The surface this nanobody covers is mostly helical, with charged side chains set around a small nonpolar patch. It belongs to a thiamine-binding protein domain-containing protein from Basidiomycota.

Target sequence: MTLFAVADFCLIPMGTPSPSVGIYIAECQRVLEKMKEEGIKYEMHGYGTNLEGPFDVVSRAIEACHEAVHAMGIPRIATDIRIGTRVDKPDKEQWADGLGENERKRESVRRTLANNTQQQ

Starting nanobody: EVKLVESGGGLVQPGGSLRLSCAASGFTISKSSVGWYRQTPGKQRDLVADILSSGILFYGDSVKGRFTISRDNTKNTVYLQMNSLKPEDTAVYYCARDELPGGEFFYYWGQGTQVTVSS

Predicted structure:
Amino acid sequence: MTLFAVADFCLIPMGTPSPSVGIYIAECQRVLEKMKEEGIKYEMHGYGTNLEGPFDVVSRAIEACHEAVHAMGIPRIATDIRIGTRVDKPDKEQWADGLGENERKRESVRRTLANNTQQQ
Amino acid sequence: EVKLVESGGGLVQPGGSLRLSCAASGFTISKSSVGWYRQTPGKQRDLVADILSSGILFYGDSVKGRFTISRDNTKNTVYLQMNSLKPEDTAVYYCARDELPGGEFFYYWGQGTQVTVSS
């Protein structure tokens, strides 16, 4: 069984010519888009990026984002990462419906809220 | 107006080589992500190779070690050197530029060039 990772990360470039970092974050999104073929899913949100897939690919994706931003002339990067794994569910269930684990969590909450109104 | 014009496709025997060219106008390739995708009938377009604005390279798994993407910024042109061609490389090859207006991926596509690998 290959470890499956569910993560969120926030890459912070240091030593930028201006406080605007949008061009570096856009390049990270390009990296992640190209790595979808290696079995990851990602979603940029207002405070970071959700990322999930095989642990080794998730790790390489974050590293590839660092490499791309350094290639744009940034000398230092700090990245906050939260990463989780679990081994109490079969691998086939994690990908069976095509939904990522982050989206499945959101859908579970939606169903719970709908069922609560039914109990009135 | 953004324009991408592919050339260099054709018929080639297995084991042979071709070099595709993508001449770009209306934008600067060194400030964009420009790459090659391919499509066989009834299938989605697959990534073949891409060169990001940063210079970072990506290759599809089936072409790694056989294909090389490069760019010439003075000619505003992106190249795909295809070596050790196989029949499964037969496809229409498209040059594409991506752009992220508002955080959504948008692709500008060329007309495509046919590559046929057959004995």

All structures, and the direction of every change in binding, are computed predictions that no measurement has confirmed. Residues are numbered sequentially along each chain, not by an antibody scheme.

At the start, the binder's CDR2 lies across target Glu27, Val31, Met35 and Ala68, while CDR3 covers target Ala26, Gln29, Arg30 and Glu33. Binder Tyr37, Asp50 and Asp98 converge on target Lys34. Each variant is made from, and compared with, the best design so far, called the parent.

L52K+F58Y ranks far worse than the parent. Binder Leu52 rests against target Glu27, Arg30 and Val31, and binder Phe58 against target Val31, Lys34 and Met35. The variant has no reliable pose. A lysine beside target Arg30, or a hydroxyl on the nonpolar patch, could be responsible.

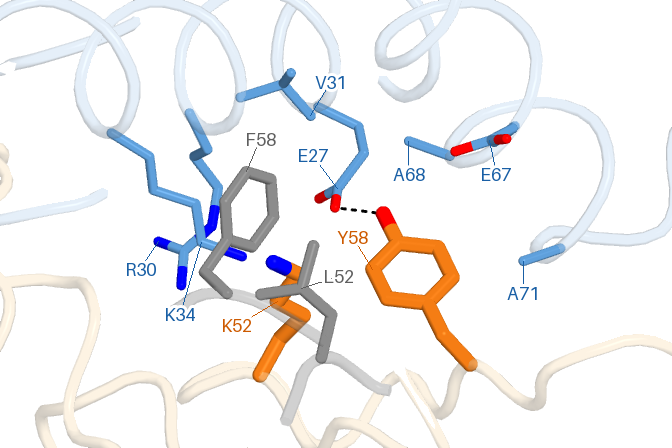
L52K+F58Y near target Glu27, Arg30, Val31 and Lys34, with old side chains gray, new ones orange and target residues blue. Only one of the repeated predictions is pictured each time, with dashes for its possible hydrogen bonds; some don't hold up in repeat predictions, and the text doesn't count them.

With S53V, the modelled interaction gets stronger, and this variant becomes the parent. The CDR2 serine's hydrogen bond to target Glu27 gives way to a backbone one, so the hydroxyl appears dispensable. The gain comes despite CDR3 losing contacts with target Gln29 and Arg30, and has no obvious cause.

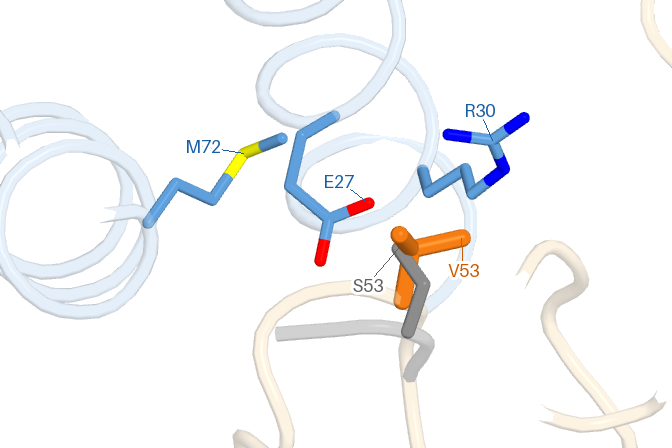
S53V beside target Glu27, Arg30 and Met72.

S54F+F58Y makes the modelled interaction much weaker. Binder Ser54 hydrogen-bonds to target Glu27 through both backbone and side chain, and tucks against target Ala68 and Met72. The variant cannot be placed with confidence. Phenylalanine lacks the hydroxyl and may be too bulky, though the second swap could also contribute.

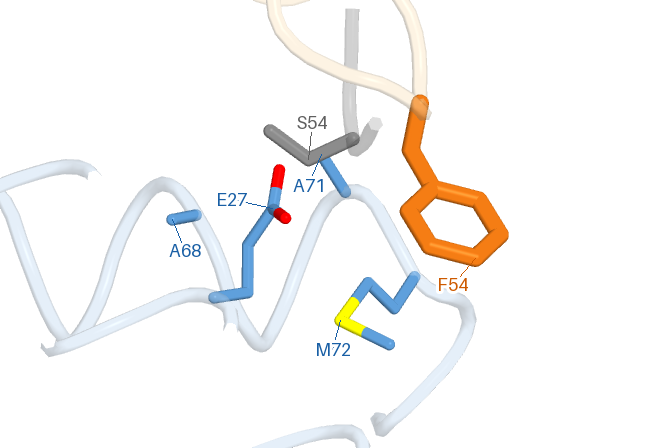
S54F among target Glu27, Ala68, Ala71 and Met72.

S54L alone ranks far worse. No dependable pose emerges, so a change at this one position is enough to unsettle the model. Leucine cannot make serine's side-chain bond to target Glu27, and probably crowds target Ala68 and Met72.

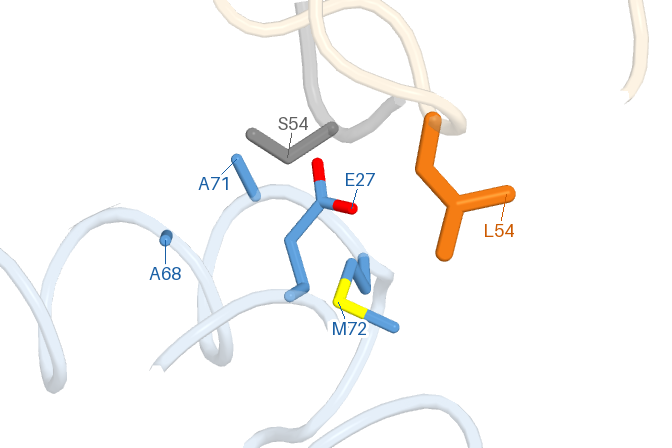
S54L with target Glu27, Ala68, Ala71 and Met72.

For D50K+Y59T, the modelled interaction gets much weaker. In the parent, binder Asp50 forms a salt bridge with target Lys34, while binder Tyr59 has no lasting target contact. The variant's placement is uncertain. Turning an attractive pair into two positive charges is the likelier cause, but the swaps are not separated.

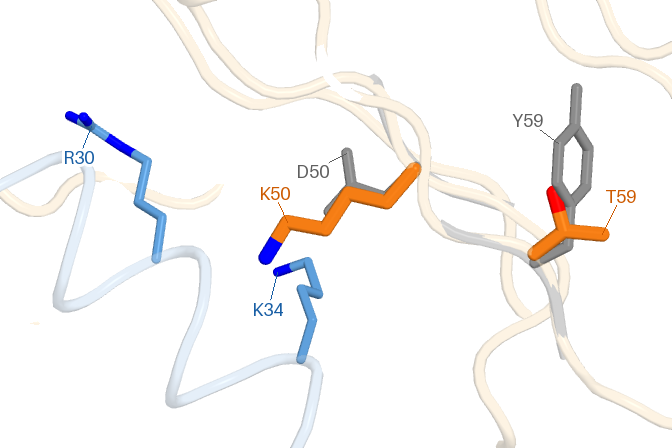
D50K+Y59T overlaid on the parent's pose, near target Arg30 and Lys34.

L100V+P101I ranks better, and both CDR3 swaps are carried forward. Binder Leu100 lay against target Ala26 only, whereas valine also meets target Arg30. Binder position 101 makes no consistent contact before or after. Binder Gly103 regains its backbone bond to target Gln29, although binder Tyr37 loses its bond to target Lys34. Either swap may help seat the loop.

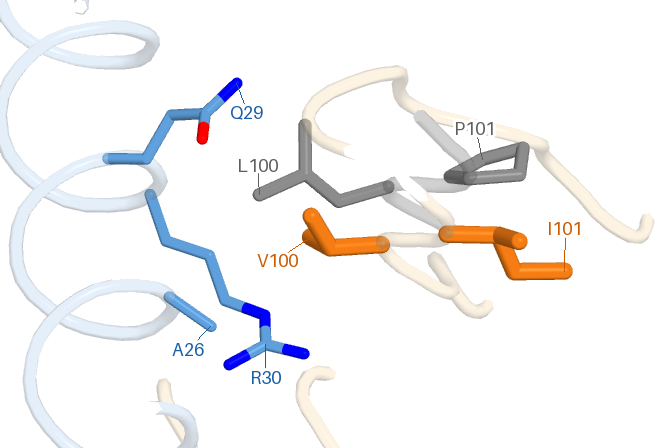
L100V+P101I beside target Ala26, Gln29 and Arg30.

I56V+F105Y ranks about level with the parent, which stays. The shorter valine keeps target Ala68 but no longer reaches target Glu67. The tyrosine trades contact with target Gln29 for a hydrogen bond to target Lys34. Small gains and losses may cancel.

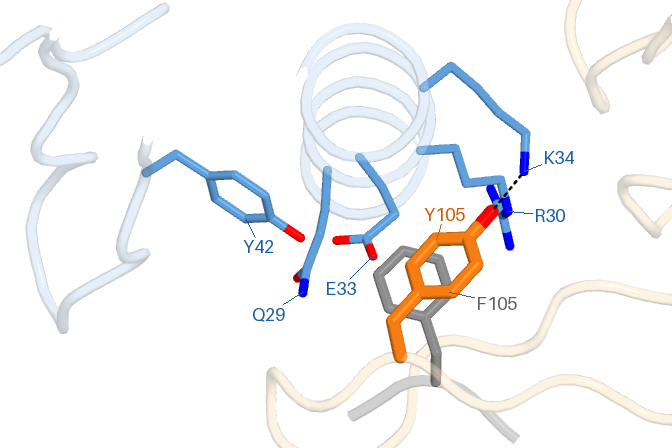
F105Y with target Gln29, Arg30, Glu33 and Lys34.

S54D leaves the modelled interaction far weaker. Serine's hydrogen bonds to target Glu27 give way to a complex with no trustworthy pose. Aspartate is fairly small, but it puts a negative charge where a donor faced the target's carboxylate, so repulsion is plausible.

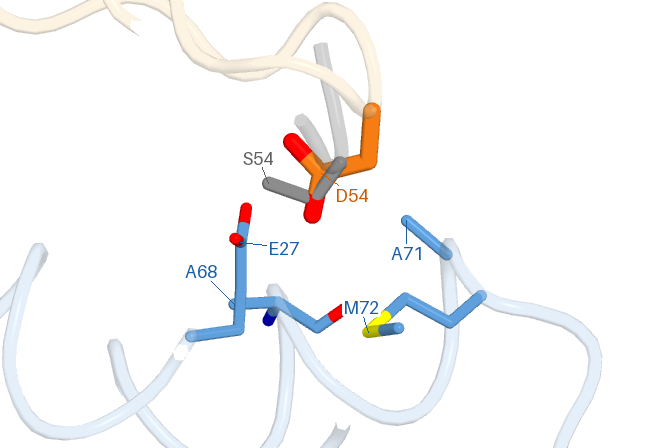
S54D near target Glu27, Ala68, Ala71 and Met72.

F105Y by itself leaves the ranking essentially unchanged and is not kept. The ring still lies on target Gln29, Arg30 and Glu33, and adds a hydrogen bond to target Lys34. Meanwhile, binder Asp98 loses its salt bridge to target Arg30. An extra hydrogen bond need not bring a net gain.

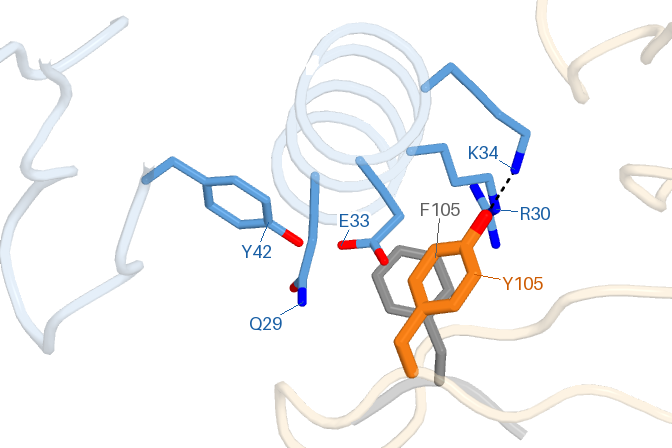
F105Y among target Gln29, Arg30, Glu33, Lys34 and Tyr42.

S33N+Y107P ranks worse. In CDR1, asparagine sits against target Arg30, which serine only grazed. In CDR3, proline gives up tyrosine's faint contact with target Glu33 and Lys34. The salt bridge from binder Asp98 to target Arg30 and the bond from binder Gly103 to target Gln29 both disappear. Proline may distort the loop, or asparagine may displace the arginine.

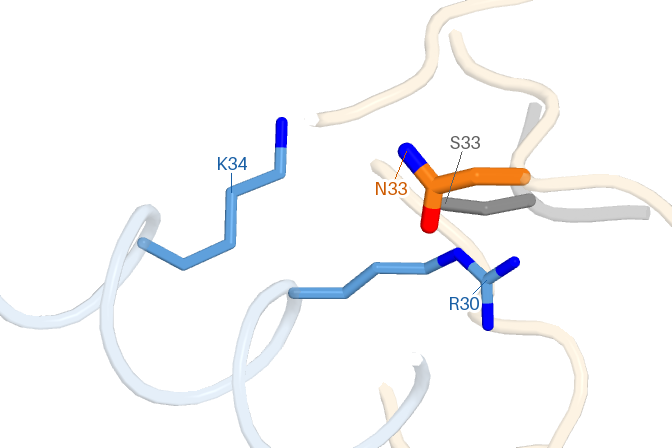
S33N beside target Arg30 and Lys34.

With D50R, the modelled interaction gets much weaker. The swap removes an acidic partner of target Lys34, and no convincing pose remains. A long, positive side chain probably suits neither the space nor the charge near target Lys34 and Arg30.

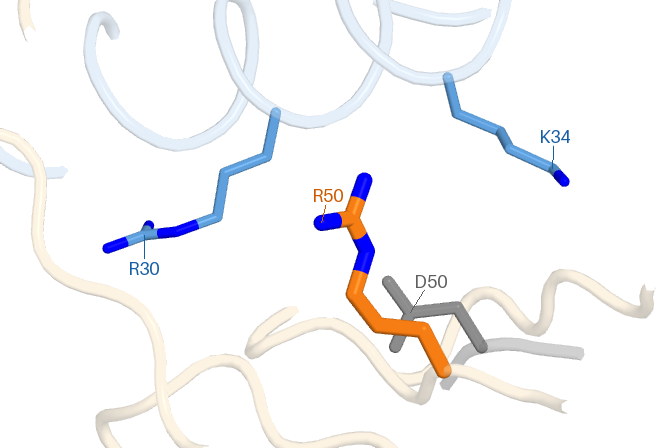
D50R near target Arg30 and Lys34.

L57I+F58I ranks better and becomes the parent. Binder Ile58 covers target Val31, Lys34 and Met35 as phenylalanine did, while binder position 57 still has no regular contact. Binder Tyr37 recovers its bond to target Lys34, binder Ser54 meets target Met72 again, and binder Asp61 gains a backbone bond to target Glu37. The smaller Ile58 may let the surfaces settle together, but neither swap is tested alone.

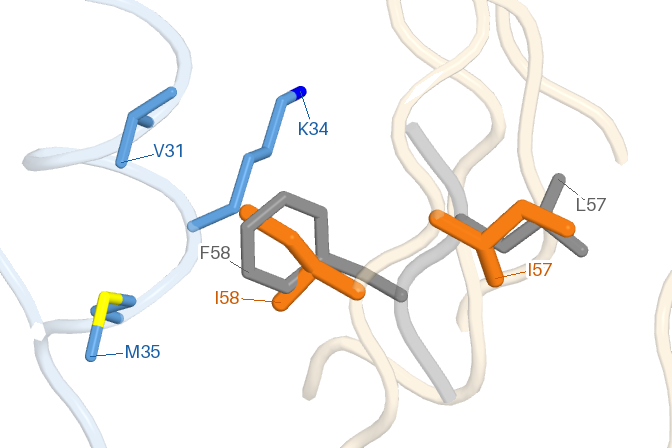
L57I+F58I with target Val31, Lys34 and Met35.

V100G+F105M weakens the modelled interaction sharply. Glycine only brushes target Arg30, where valine covered both it and target Ala26. Methionine keeps target Glu33 but loses the ring's contacts with target Gln29 and Arg30. Together, the swaps seem to strip too much packing from CDR3.

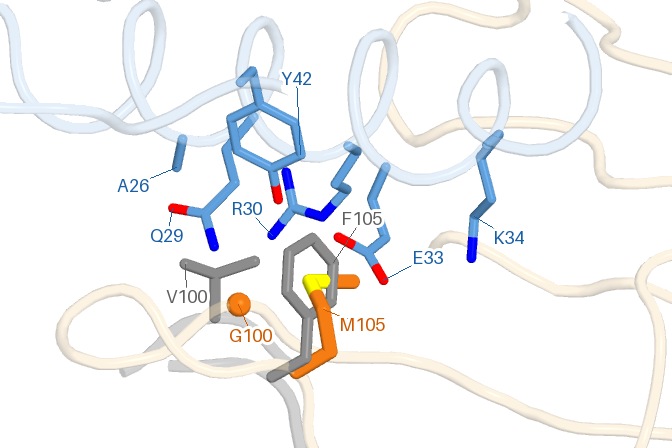
V100G+F105M near target Ala26, Gln29, Arg30 and Glu33.

D50E+F105Y ranks far worse. With no reliable pose, the fate of the salt bridge to target Lys34 cannot be read. Since F105Y was neutral in an earlier parent, suspicion falls on glutamate, which keeps the charge but is one carbon longer. Reach seems to matter here as well as charge.

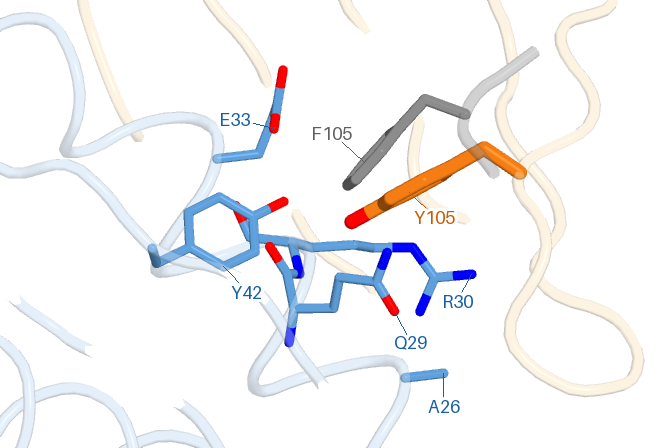
F105Y beside target Ala26, Gln29, Arg30 and Glu33.

Under I56T+F105E, the modelled interaction gets far weaker. Threonine scarcely reaches target Ala68, where isoleucine lay against both it and target Glu67. The new glutamate loses target Arg30 and sits near the like charge of target Glu33, and binder Asp98 loses its bridge to target Arg30. Lost packing and repulsion may both contribute.

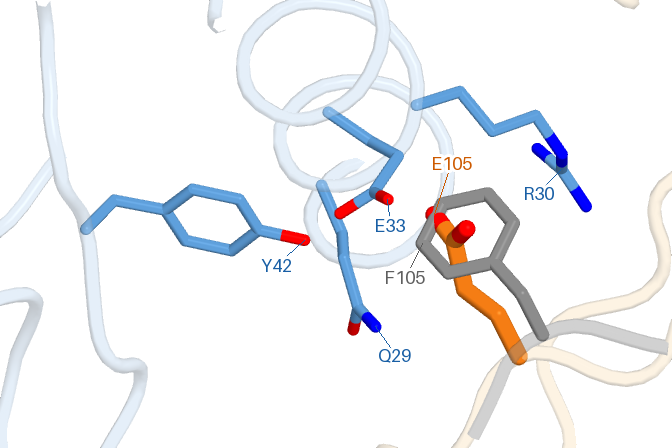
F105E with target Gln29, Arg30, Glu33 and Tyr42.

I56L makes no appreciable difference to the ranking, so the parent stays. Leucine keeps target Ala68 and exchanges target Glu67 for target Ala64. As with valine earlier, this position appears to tolerate different aliphatic shapes.

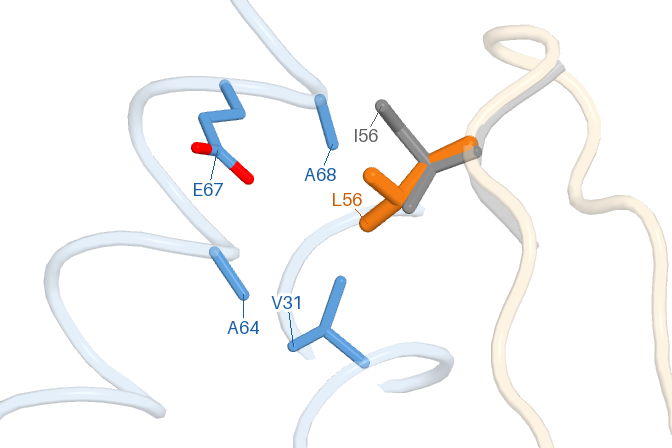
I56L among target Val31, Ala64, Glu67 and Ala68.

S54N+G103A ranks much worse. In the parent, binder Ser54 bonds to target Glu27 and binder Gly103 to target Gln29, but the variant finds no settled placement. Asparagine may be too large despite being polar, in line with the other Ser54 swaps. Alanine could also restrict the CDR3 backbone.

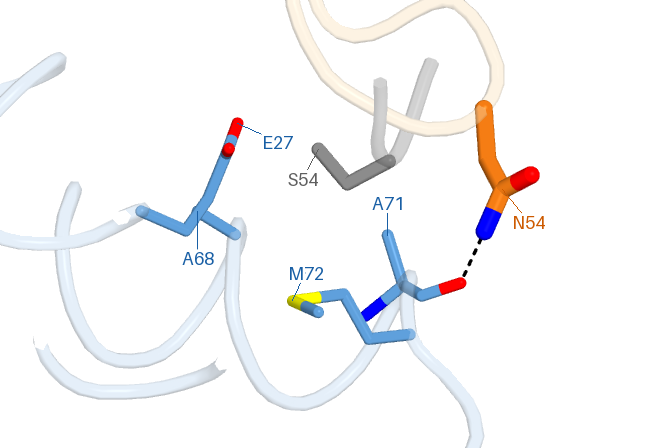
S54N beside target Glu27, Ala68, Ala71 and Met72.

With F105I, the modelled interaction holds about steady, and the parent is retained. Isoleucine keeps target Gln29 and Glu33 but leaves target Arg30, against which binder Asp98 now rests. An aromatic ring is apparently not essential.

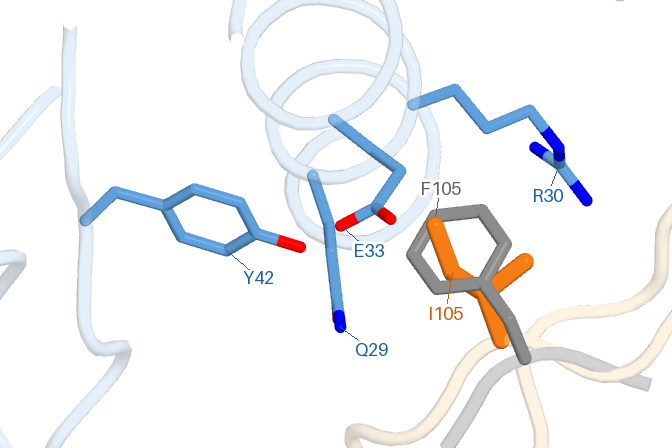
F105I near target Gln29, Arg30, Glu33 and Tyr42.

D50Q+V100W ranks far worse. Neutral glutamine loses the salt bridge to target Lys34, while tryptophan leaves target Arg30 and spreads over target Ala26, Gln29 and Met44. The pose shifts, parting binder Tyr37 and Leu47 from target Lys34, and binder Leu52 from target Val31. Either the lost charge or the added bulk could drive the move.

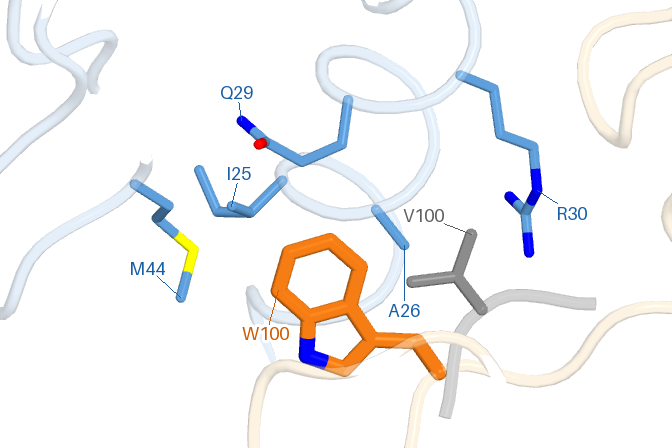
V100W with target Ala26, Gln29, Arg30 and Met44.

The best design overall carries S53V+L57I+F58I+L100V+P101I. It ranks far better than the start, and its interface is predicted with moderate confidence.

Final nanobody: EVKLVESGGGLVQPGGSLRLSCAASGFTISKSSVGWYRQTPGKQRDLVADILVSGIIIYGDSVKGRFTISRDNTKNTVYLQMNSLKPEDTAVYYCARDEVIGGEFFYYWGQGTQVTVSS

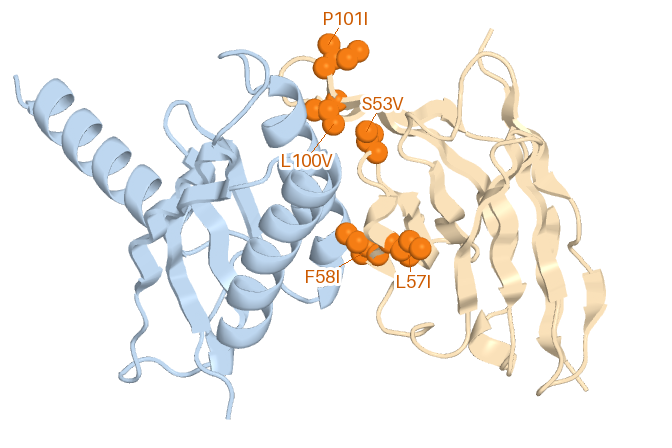
The whole final complex, with the target pale blue, the binder pale orange and side chains that differ from the start as orange spheres.

The predictions favor a binder with closely fitted polar anchors. Binder Asp50 and Asp98 pair with target Lys34, and the latter, never varied, also pairs with target Arg30. Binder Ser54 supplies a small hydrogen-bond donor for target Glu27.

Around these anchors, the models favor nonpolar binder side chains: Leu52 and Ile58 over target Val31, valine at 53, an aliphatic residue at 56, valine at 100, and phenylalanine, tyrosine or isoleucine at 105. Binder Ile57 and Ile101 arrive only in paired swaps, so their own value is unknown.

The predictions argue against positive charge at binder position 50, and against bulk or negative charge at 54. Every variant that alters either position ranks far worse. On the less certain evidence of paired swaps, they also disfavor lysine at 52, threonine at 56, glycine or tryptophan at 100, proline at 107, and an acid at 105 facing target Glu33.